# Tuning a nanobody against PurS

The nanobody in this story covers a mixed surface on PurS, a subunit of phosphoribosylformylglycinamidine synthase from Microbacteriaceae. A helix with both greasy and acidic side chains lies beside a largely hydrophobic strand, and a stretch rich in aspartate and glutamate follows. All structures and outcomes here come from prediction, and none has been tested experimentally.

Target: MPTIVVQVMPKEELLDPQGKAVAGALARLGKSHFGDVRVGKRFEITTDREVSAELMEEVTGIADELLANGVIEDVISISVQGVELTDLEDDDESSIPLDTNEIPLTLPEGD

Starting nanobody: DVQLQASGGGSVQAGGSLRLSCVASQNSFRFMDMGWYRQVPGSQRERVALIKNGRTDYAGSVEGRFTISRDNAKNSIYLQMNNLKPEDSAVYYCRARQLDNYWGQGTQVTVSS

Numbering runs sequentially along each chain, with no antibody scheme. The binder's CDR1 loop meets the target's helix at Glu57 and Asp64 and its strand from Val75 to Ile78, while CDR2 and CDR3 reach the acidic stretch around Leu88. Every substitution is in the binder. Each design is built on the reference, the best design so far, and compared with it.

## Design 1: Asn27 to Ala, Phe31 to Ile, Arg55 to Thr

Asn27 makes a backbone hydrogen bond to target Glu57, Phe31 lies against the target's strand, and Arg55 only grazes target Glu89. What do smaller side chains do here?

Result: The set is computed to be unfavorable. No reliable binding mode emerges. Isoleucine may cover the strand less well than a flat ring, though any of the substitutions could be responsible.

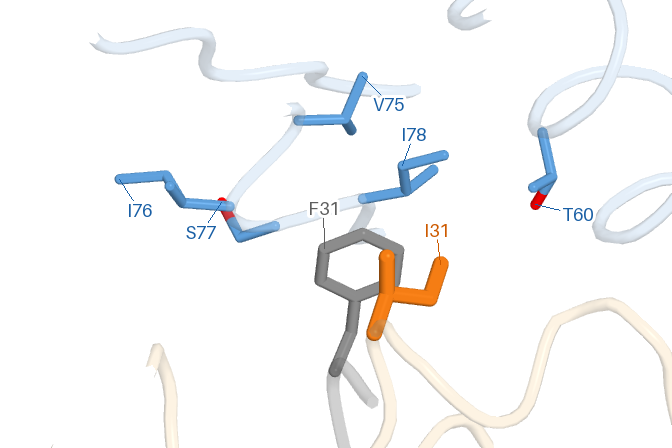
Phe31 to Ile near target Val75 to Ile78, with the old side chain in gray, the new one in orange and target residues in blue. Dashes in these pictures mark polar contacts in a single prediction; the description keeps to bonds found in a majority of the models.

## Design 2: Arg30 to Trp, Phe31 to Trp, Leu50 to Gly

Arg30 forms a salt bridge with target Asp64, Phe31 covers the strand, and Leu50 rests on target Leu88. How do larger rings in CDR1 combine with a glycine in CDR2?

Result: This combination is computed to be unfavorable, and the binder's placement becomes uncertain. Losing a charge pair, crowding the strand and removing a hydrophobic contact are all plausible costs.

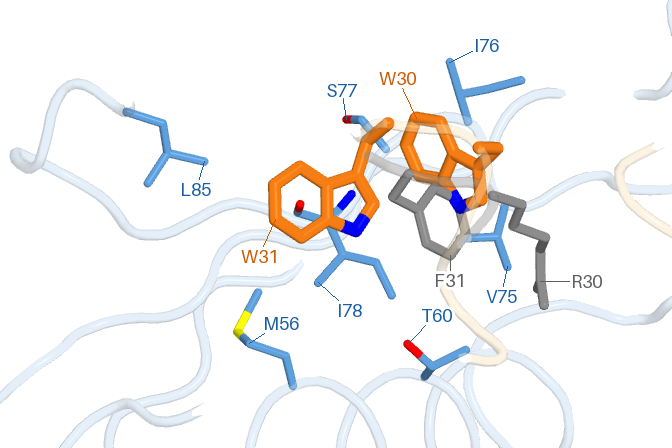
Phe31 to Trp and Arg30 to Trp, overlaid on the reference pose near target Thr60 and Val75 to Ile78.

## Design 3: Phe31 to Val, Arg97 to Lys, Leu99 to Gly

Phe31 sits on the strand. In CDR3, Arg97 touches target Thr86 and Leu88, hydrogen-bonds to the Asp87 backbone and pairs with Asp91, while Leu99 meets target Val51, Ser52 and Met56. What happens when all three are trimmed?

Result: Trimming them is computed to be unfavorable. The binder has no well-defined position. Lysine keeps the charge, but valine and glycine give up hydrophobic surface, which may matter.

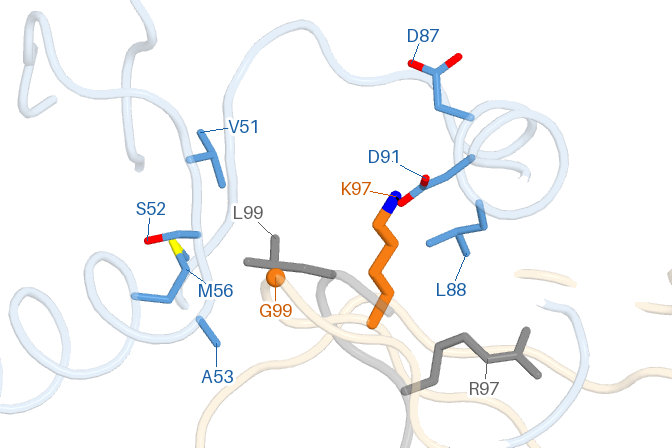
Arg97 to Lys and Leu99 to Gly, with target Val51, Met56, Leu88 and Asp91.

## Design 4: Ser28 to Arg, Gln98 to His

Ser28 hydrogen-bonds to target Glu57 through its backbone and side chain, and Gln98 leans on target Met56. How does the helix take an arginine and a histidine?

Result: The pair is computed to be unfavorable. Arginine might look like a natural partner for Glu57, but no dependable pose appears, so contacts cannot explain the outcome.

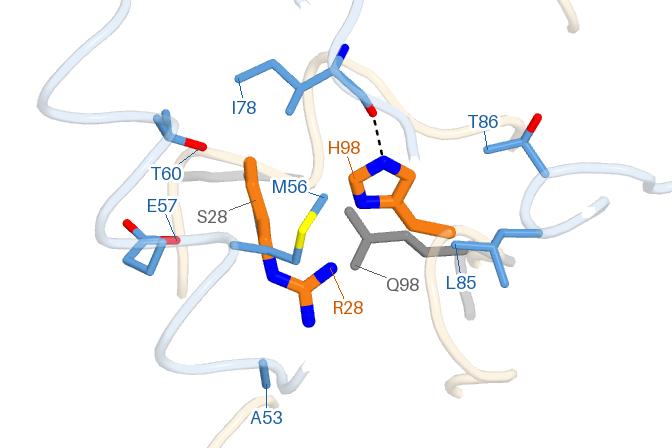
Ser28 to Arg and Gln98 to His beside target Ala53, Met56, Glu57 and Ile78.

## Design 5: Gln26 to His

Gln26 rests against target Glu57. What does a polar ring do in place of a flexible amide?

Result: On this reference, histidine is computed to be unfavorable. The complex is no longer placed with confidence, and the cause is unclear.

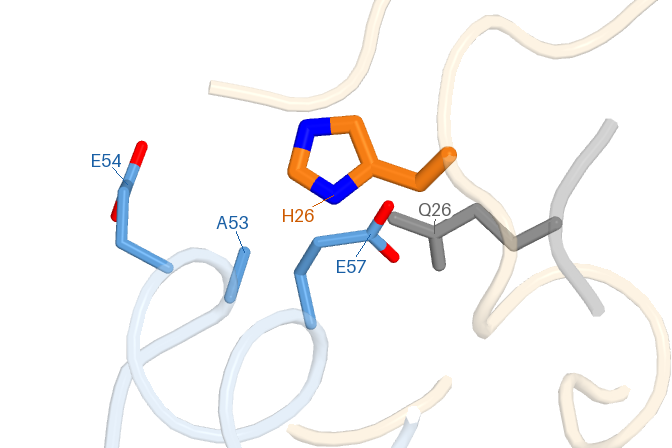
Gln26 to His beside target Ala53, Glu54 and Glu57.

## Design 6: Asn27 to Tyr, Arg97 to Leu

Asn27 bonds to target Glu57 through its backbone, and Arg97 engages target Thr86 to Leu88 and Asp91. How do more hydrophobic residues fare?

Result: They are computed to be unfavorable, leaving the docking unresolved. Leucine cannot supply arginine's salt bridge or side-chain hydrogen bond, a likely cost, although the tyrosine may contribute.

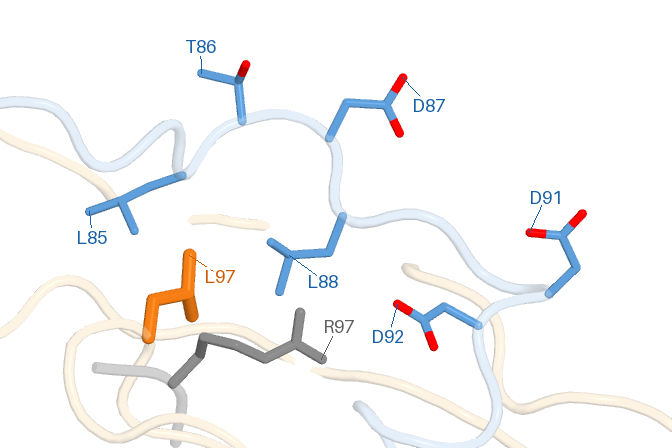
Arg97 to Leu among target Thr86, Asp87, Leu88 and Asp91.

## Design 7: Met34 to Val

Met34, in CDR1, makes only glancing contact with target Leu88. Does a shorter, branched side chain matter here?

Result: Valine is computed to be favorable, and this design becomes the reference. Val34 also just brushes Leu88, so direct contact does not explain the gain. The pose shifts, perhaps because valine changes how the loop is supported.

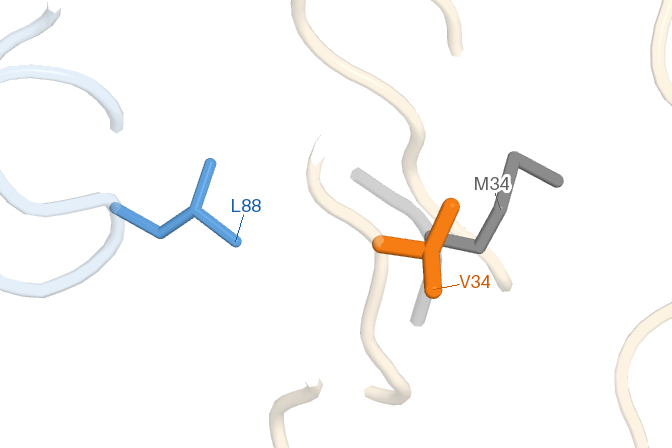
Met34 to Val near target Leu88.

## Design 8: Gln26 to His, Asp100 to Trp

Gln26 still lies against target Glu57, while Asp100 in CDR3 has no consistent partner. What follows when both become rings?

Result: Together they are computed to be unfavorable, so the reference keeps Val34 as its only substitution. His26 stays on Glu57, and Trp100 reaches target Val51 and Ser52. The binder moves and picks up contacts elsewhere, but Ser28 loses its side-chain bond to Glu57 and Leu99 leaves Ser52. Those losses may outweigh the gains.

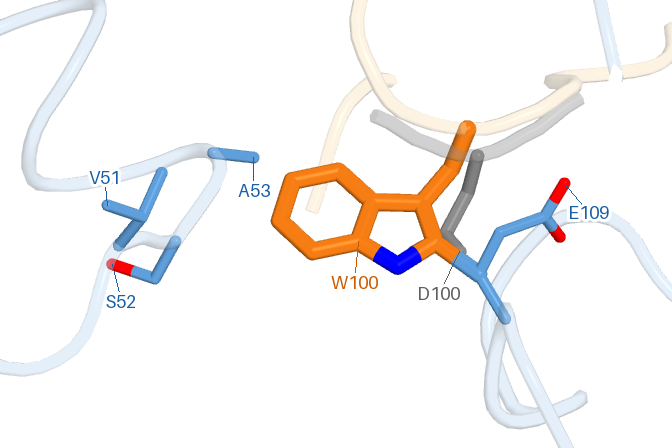
Asp100 to Trp beside target Val51, Ser52 and Ala53.

## Design 9: Ser28 to Trp, Asp100 to Trp

Ser28 hydrogen-bonds to target Glu57, and Asp100 remains without a steady contact. What does tryptophan do at both positions?

Result: This pair is computed to be strongly favorable and joins Val34 in the new reference. Trp28 keeps the backbone bond to Glu57 and packs against target Ala53 and Met56. Trp100 covers target Val51 and Ser52, which Leu99 vacates, and reaches Glu102 and Ile103. In the shifted pose, binder Arg47 and Arg97 pair with target Asp92 and Asp91, respectively.

Burying the helix's hydrophobic face is a likely benefit, as is shedding a negative charge near an acidic target. This design alone cannot divide the credit.

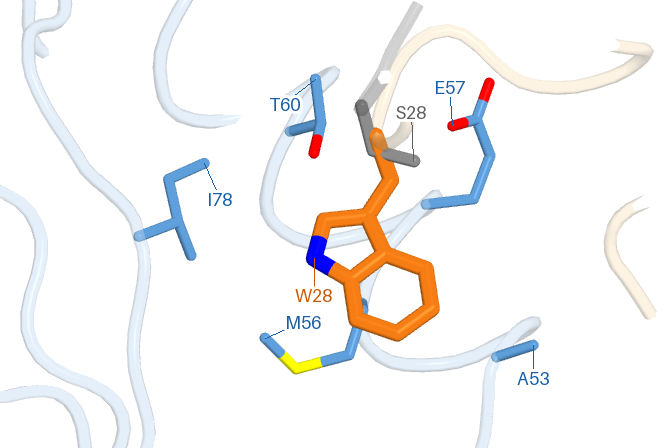
Ser28 to Trp against target Ala53, Met56, Glu57 and Thr60.

## Design 10: Asn27 to Gln, Phe31 to Leu, Val34 to Tyr

Asn27 now bonds to target Glu57 through both backbone and side chain. Phe31 spans the strand, and Val34 grazes target Leu88. How does CDR1 respond to this reshaping?

Result: The changes are computed to be strongly unfavorable. Gln27 keeps only the backbone bond, Leu31 loses target Ser77, and Tyr34 still hardly meets Leu88. Binder Asp33 also ends up near the like-charged target Asp87, and the Arg47 salt bridge disappears. Several small mismatches may be adding up.

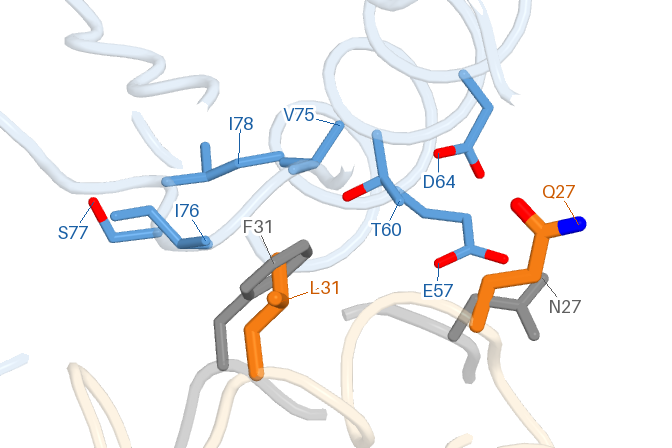
Phe31 to Leu and Asn27 to Gln, with target Glu57 and Val75 to Ile78.

## Design 11: Gln26 to His, Leu50 to Ile, Asn101 to Thr

Gln26 contacts target Glu57, and Leu50 lies on target Leu88 and Glu89. The binder's Asn101 skims the target's Asp91 and Asn101. What is the effect of changing all three?

Result: The trio is computed to be favorable and carries forward. His26 touches target Ala53 as well as Glu57, while Ile50 and Thr101 make no lasting contact. The pose shifts, and some contacts with the acidic stretch are lost.

Histidine here appeared in two unfavorable designs, so either its value depends on its surroundings, perhaps nearby Trp28, or the other substitutions supply the gain.

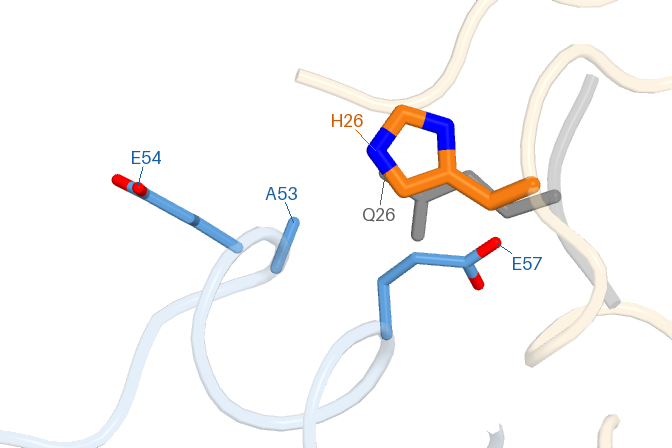
Gln26 to His with target Ala53, Glu54 and Glu57.

## Design 12: Asn27 to Tyr, Phe31 to Trp

Asn27 hydrogen-bonds to target Glu57, and Phe31 covers target Val75 to Ile78. How do bulkier aromatics fit these sites?

Result: The prediction is strongly unfavorable, with no trustworthy pose. Tyrosine cannot reproduce asparagine's short polar reach, and tryptophan may be too large for the strand site. Either could account for it.

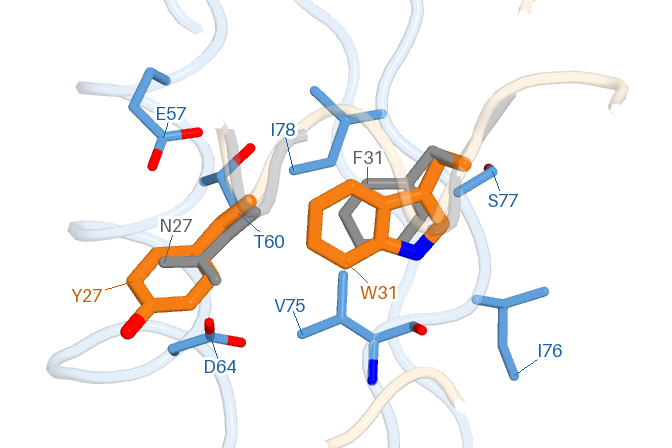
Phe31 to Trp and Asn27 to Tyr, overlaid on the reference pose near target Glu57 and Val75 to Ile78.

## Design 13: Arg30 to Tyr

Arg30 pairs with target Asp64. What happens with a neutral aromatic in its place?

Result: This single substitution is computed to be strongly unfavorable. The binder no longer settles into a clear position. With the earlier tryptophan here also in an unfavorable design, the salt bridge looks like an important anchor.

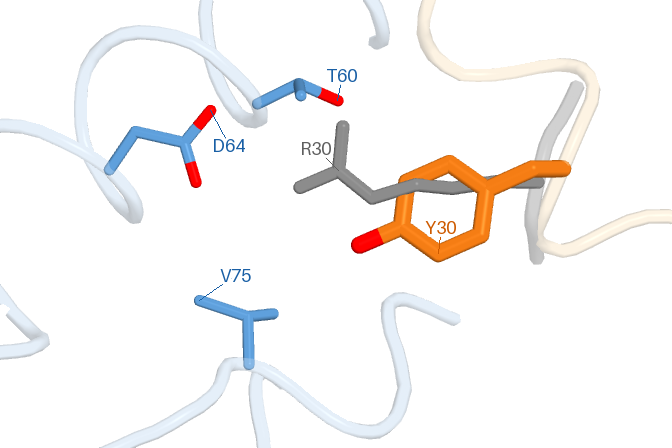
Arg30 to Tyr near target Thr60, Asp64 and Val75.

## Design 14: Gln98 to Trp

In the current reference, Gln98 hydrogen-bonds to the backbone of target Ile78. How does a large ring compare?

Result: Tryptophan is computed to be strongly unfavorable. It packs against target Met56 and Ile78, but the hydrogen bond is gone. The binder shifts: Trp28 and Trp100 gain contacts, while His26 leaves the helix and Asn27 loses its backbone bond to Glu57. The extra packing apparently cannot repay the lost polar interactions.

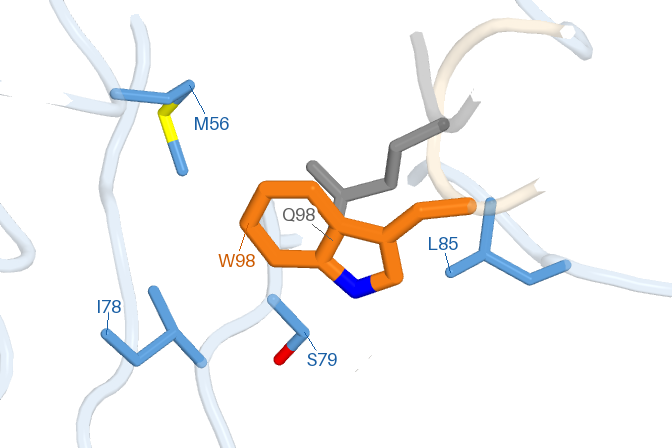
Gln98 to Trp beside target Met56, Ile78 and Ser79.

## Design 15: His26 to Ile, Arg95 to Lys

His26 touches target Ala53 and Glu57, and Arg95 forms a salt bridge with target Asp92. What comes of a branched side chain and a different cation?

Result: The pair is computed to be about neutral, and the reference stands. Ile26 retains only Glu57. In a shifted pose, Lys95 touches target Leu88 and pairs with Glu93, while binder Lys52 pairs with target Asp87. The acidic stretch seems to offer alternative partners, though opposing effects could be cancelling.

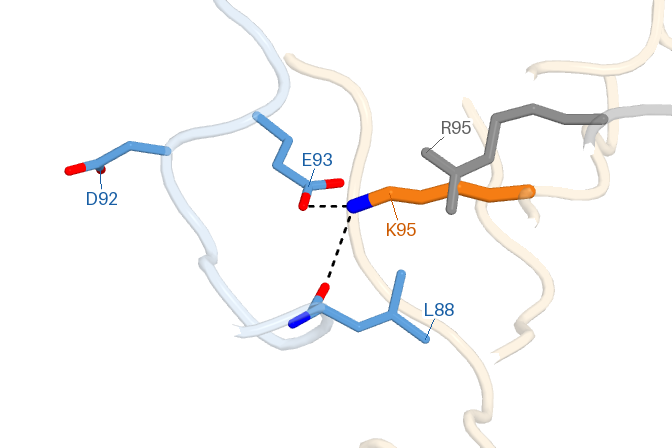
Arg95 to Lys with target Leu88, Asp92 and Glu93.

## Design 16: Trp28 to Ser

Trp28 lies on target Ala53 and Met56 and bonds through its backbone to Glu57. What does restoring the original serine do?

Result: The reversal is computed to be strongly unfavorable. The backbone bond survives, but the packing vanishes and the pose moves. This isolates the tryptophan and suggests that covering the helix's hydrophobic face is a major contribution.

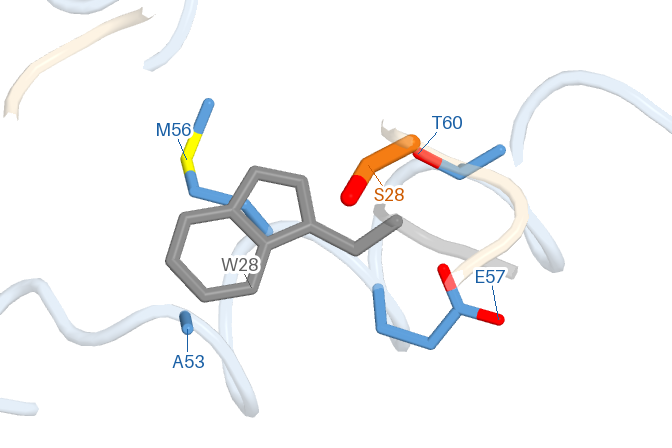
Trp28 to Ser against target Ala53, Met56, Glu57 and Thr60.

## The final design

Design 11 is the best overall, carrying His26, Trp28, Val34, Ile50, Trp100 and Thr101. It is computed to be far more favorable than the start, although confidence in its interface is only moderate.

Final nanobody: DVQLQASGGGSVQAGGSLRLSCVASHNWFRFMDVGWYRQVPGSQRERVAIIKNGRTDYAGSVEGRFTISRDNAKNSIYLQMNNLKPEDSAVYYCRARQLWTYWGQGTQVTVSS

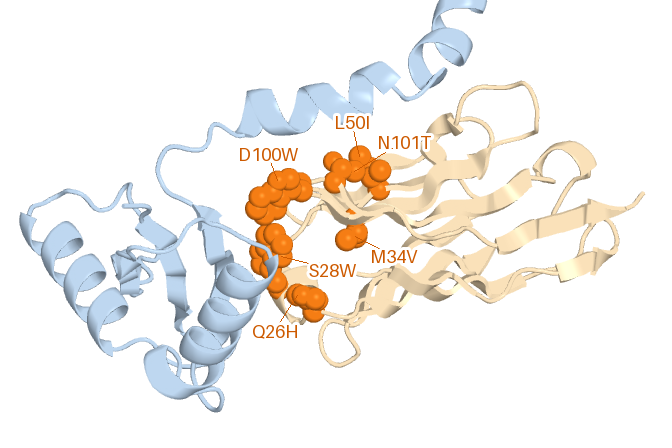
The final complex, with the target in pale blue, the binder in pale orange and side chains that differ from the start as orange spheres.

## What this target wants from a binder

The predictions favor a large aromatic at binder position 28 over target Ala53 and Met56, a positive side chain at 30 facing target Asp64, and a compact hydrogen-bonding residue at 98 beside the target's Ile78 backbone. Each is supported by a single substitution.

They also favor keeping Asn27 on target Glu57 and Phe31 on the strand. Every replacement of either was unfavorable, though always in combination with others. Binder Leu99 on target Met56, Val80 and Val83, and Trp100 on Val51 and Ser52, extend the hydrophobic cover. Valine is preferred to methionine at 34, probably indirectly.

Toward the acidic stretch, the predictions lean to positive charge: binder Arg95 and Arg97 meet target Asp92, and Arg47 meets Glu93, with partners varying between poses. They argue against trading the polar anchors at 30 and 98 for aromatic bulk, or shrinking position 28 back to serine.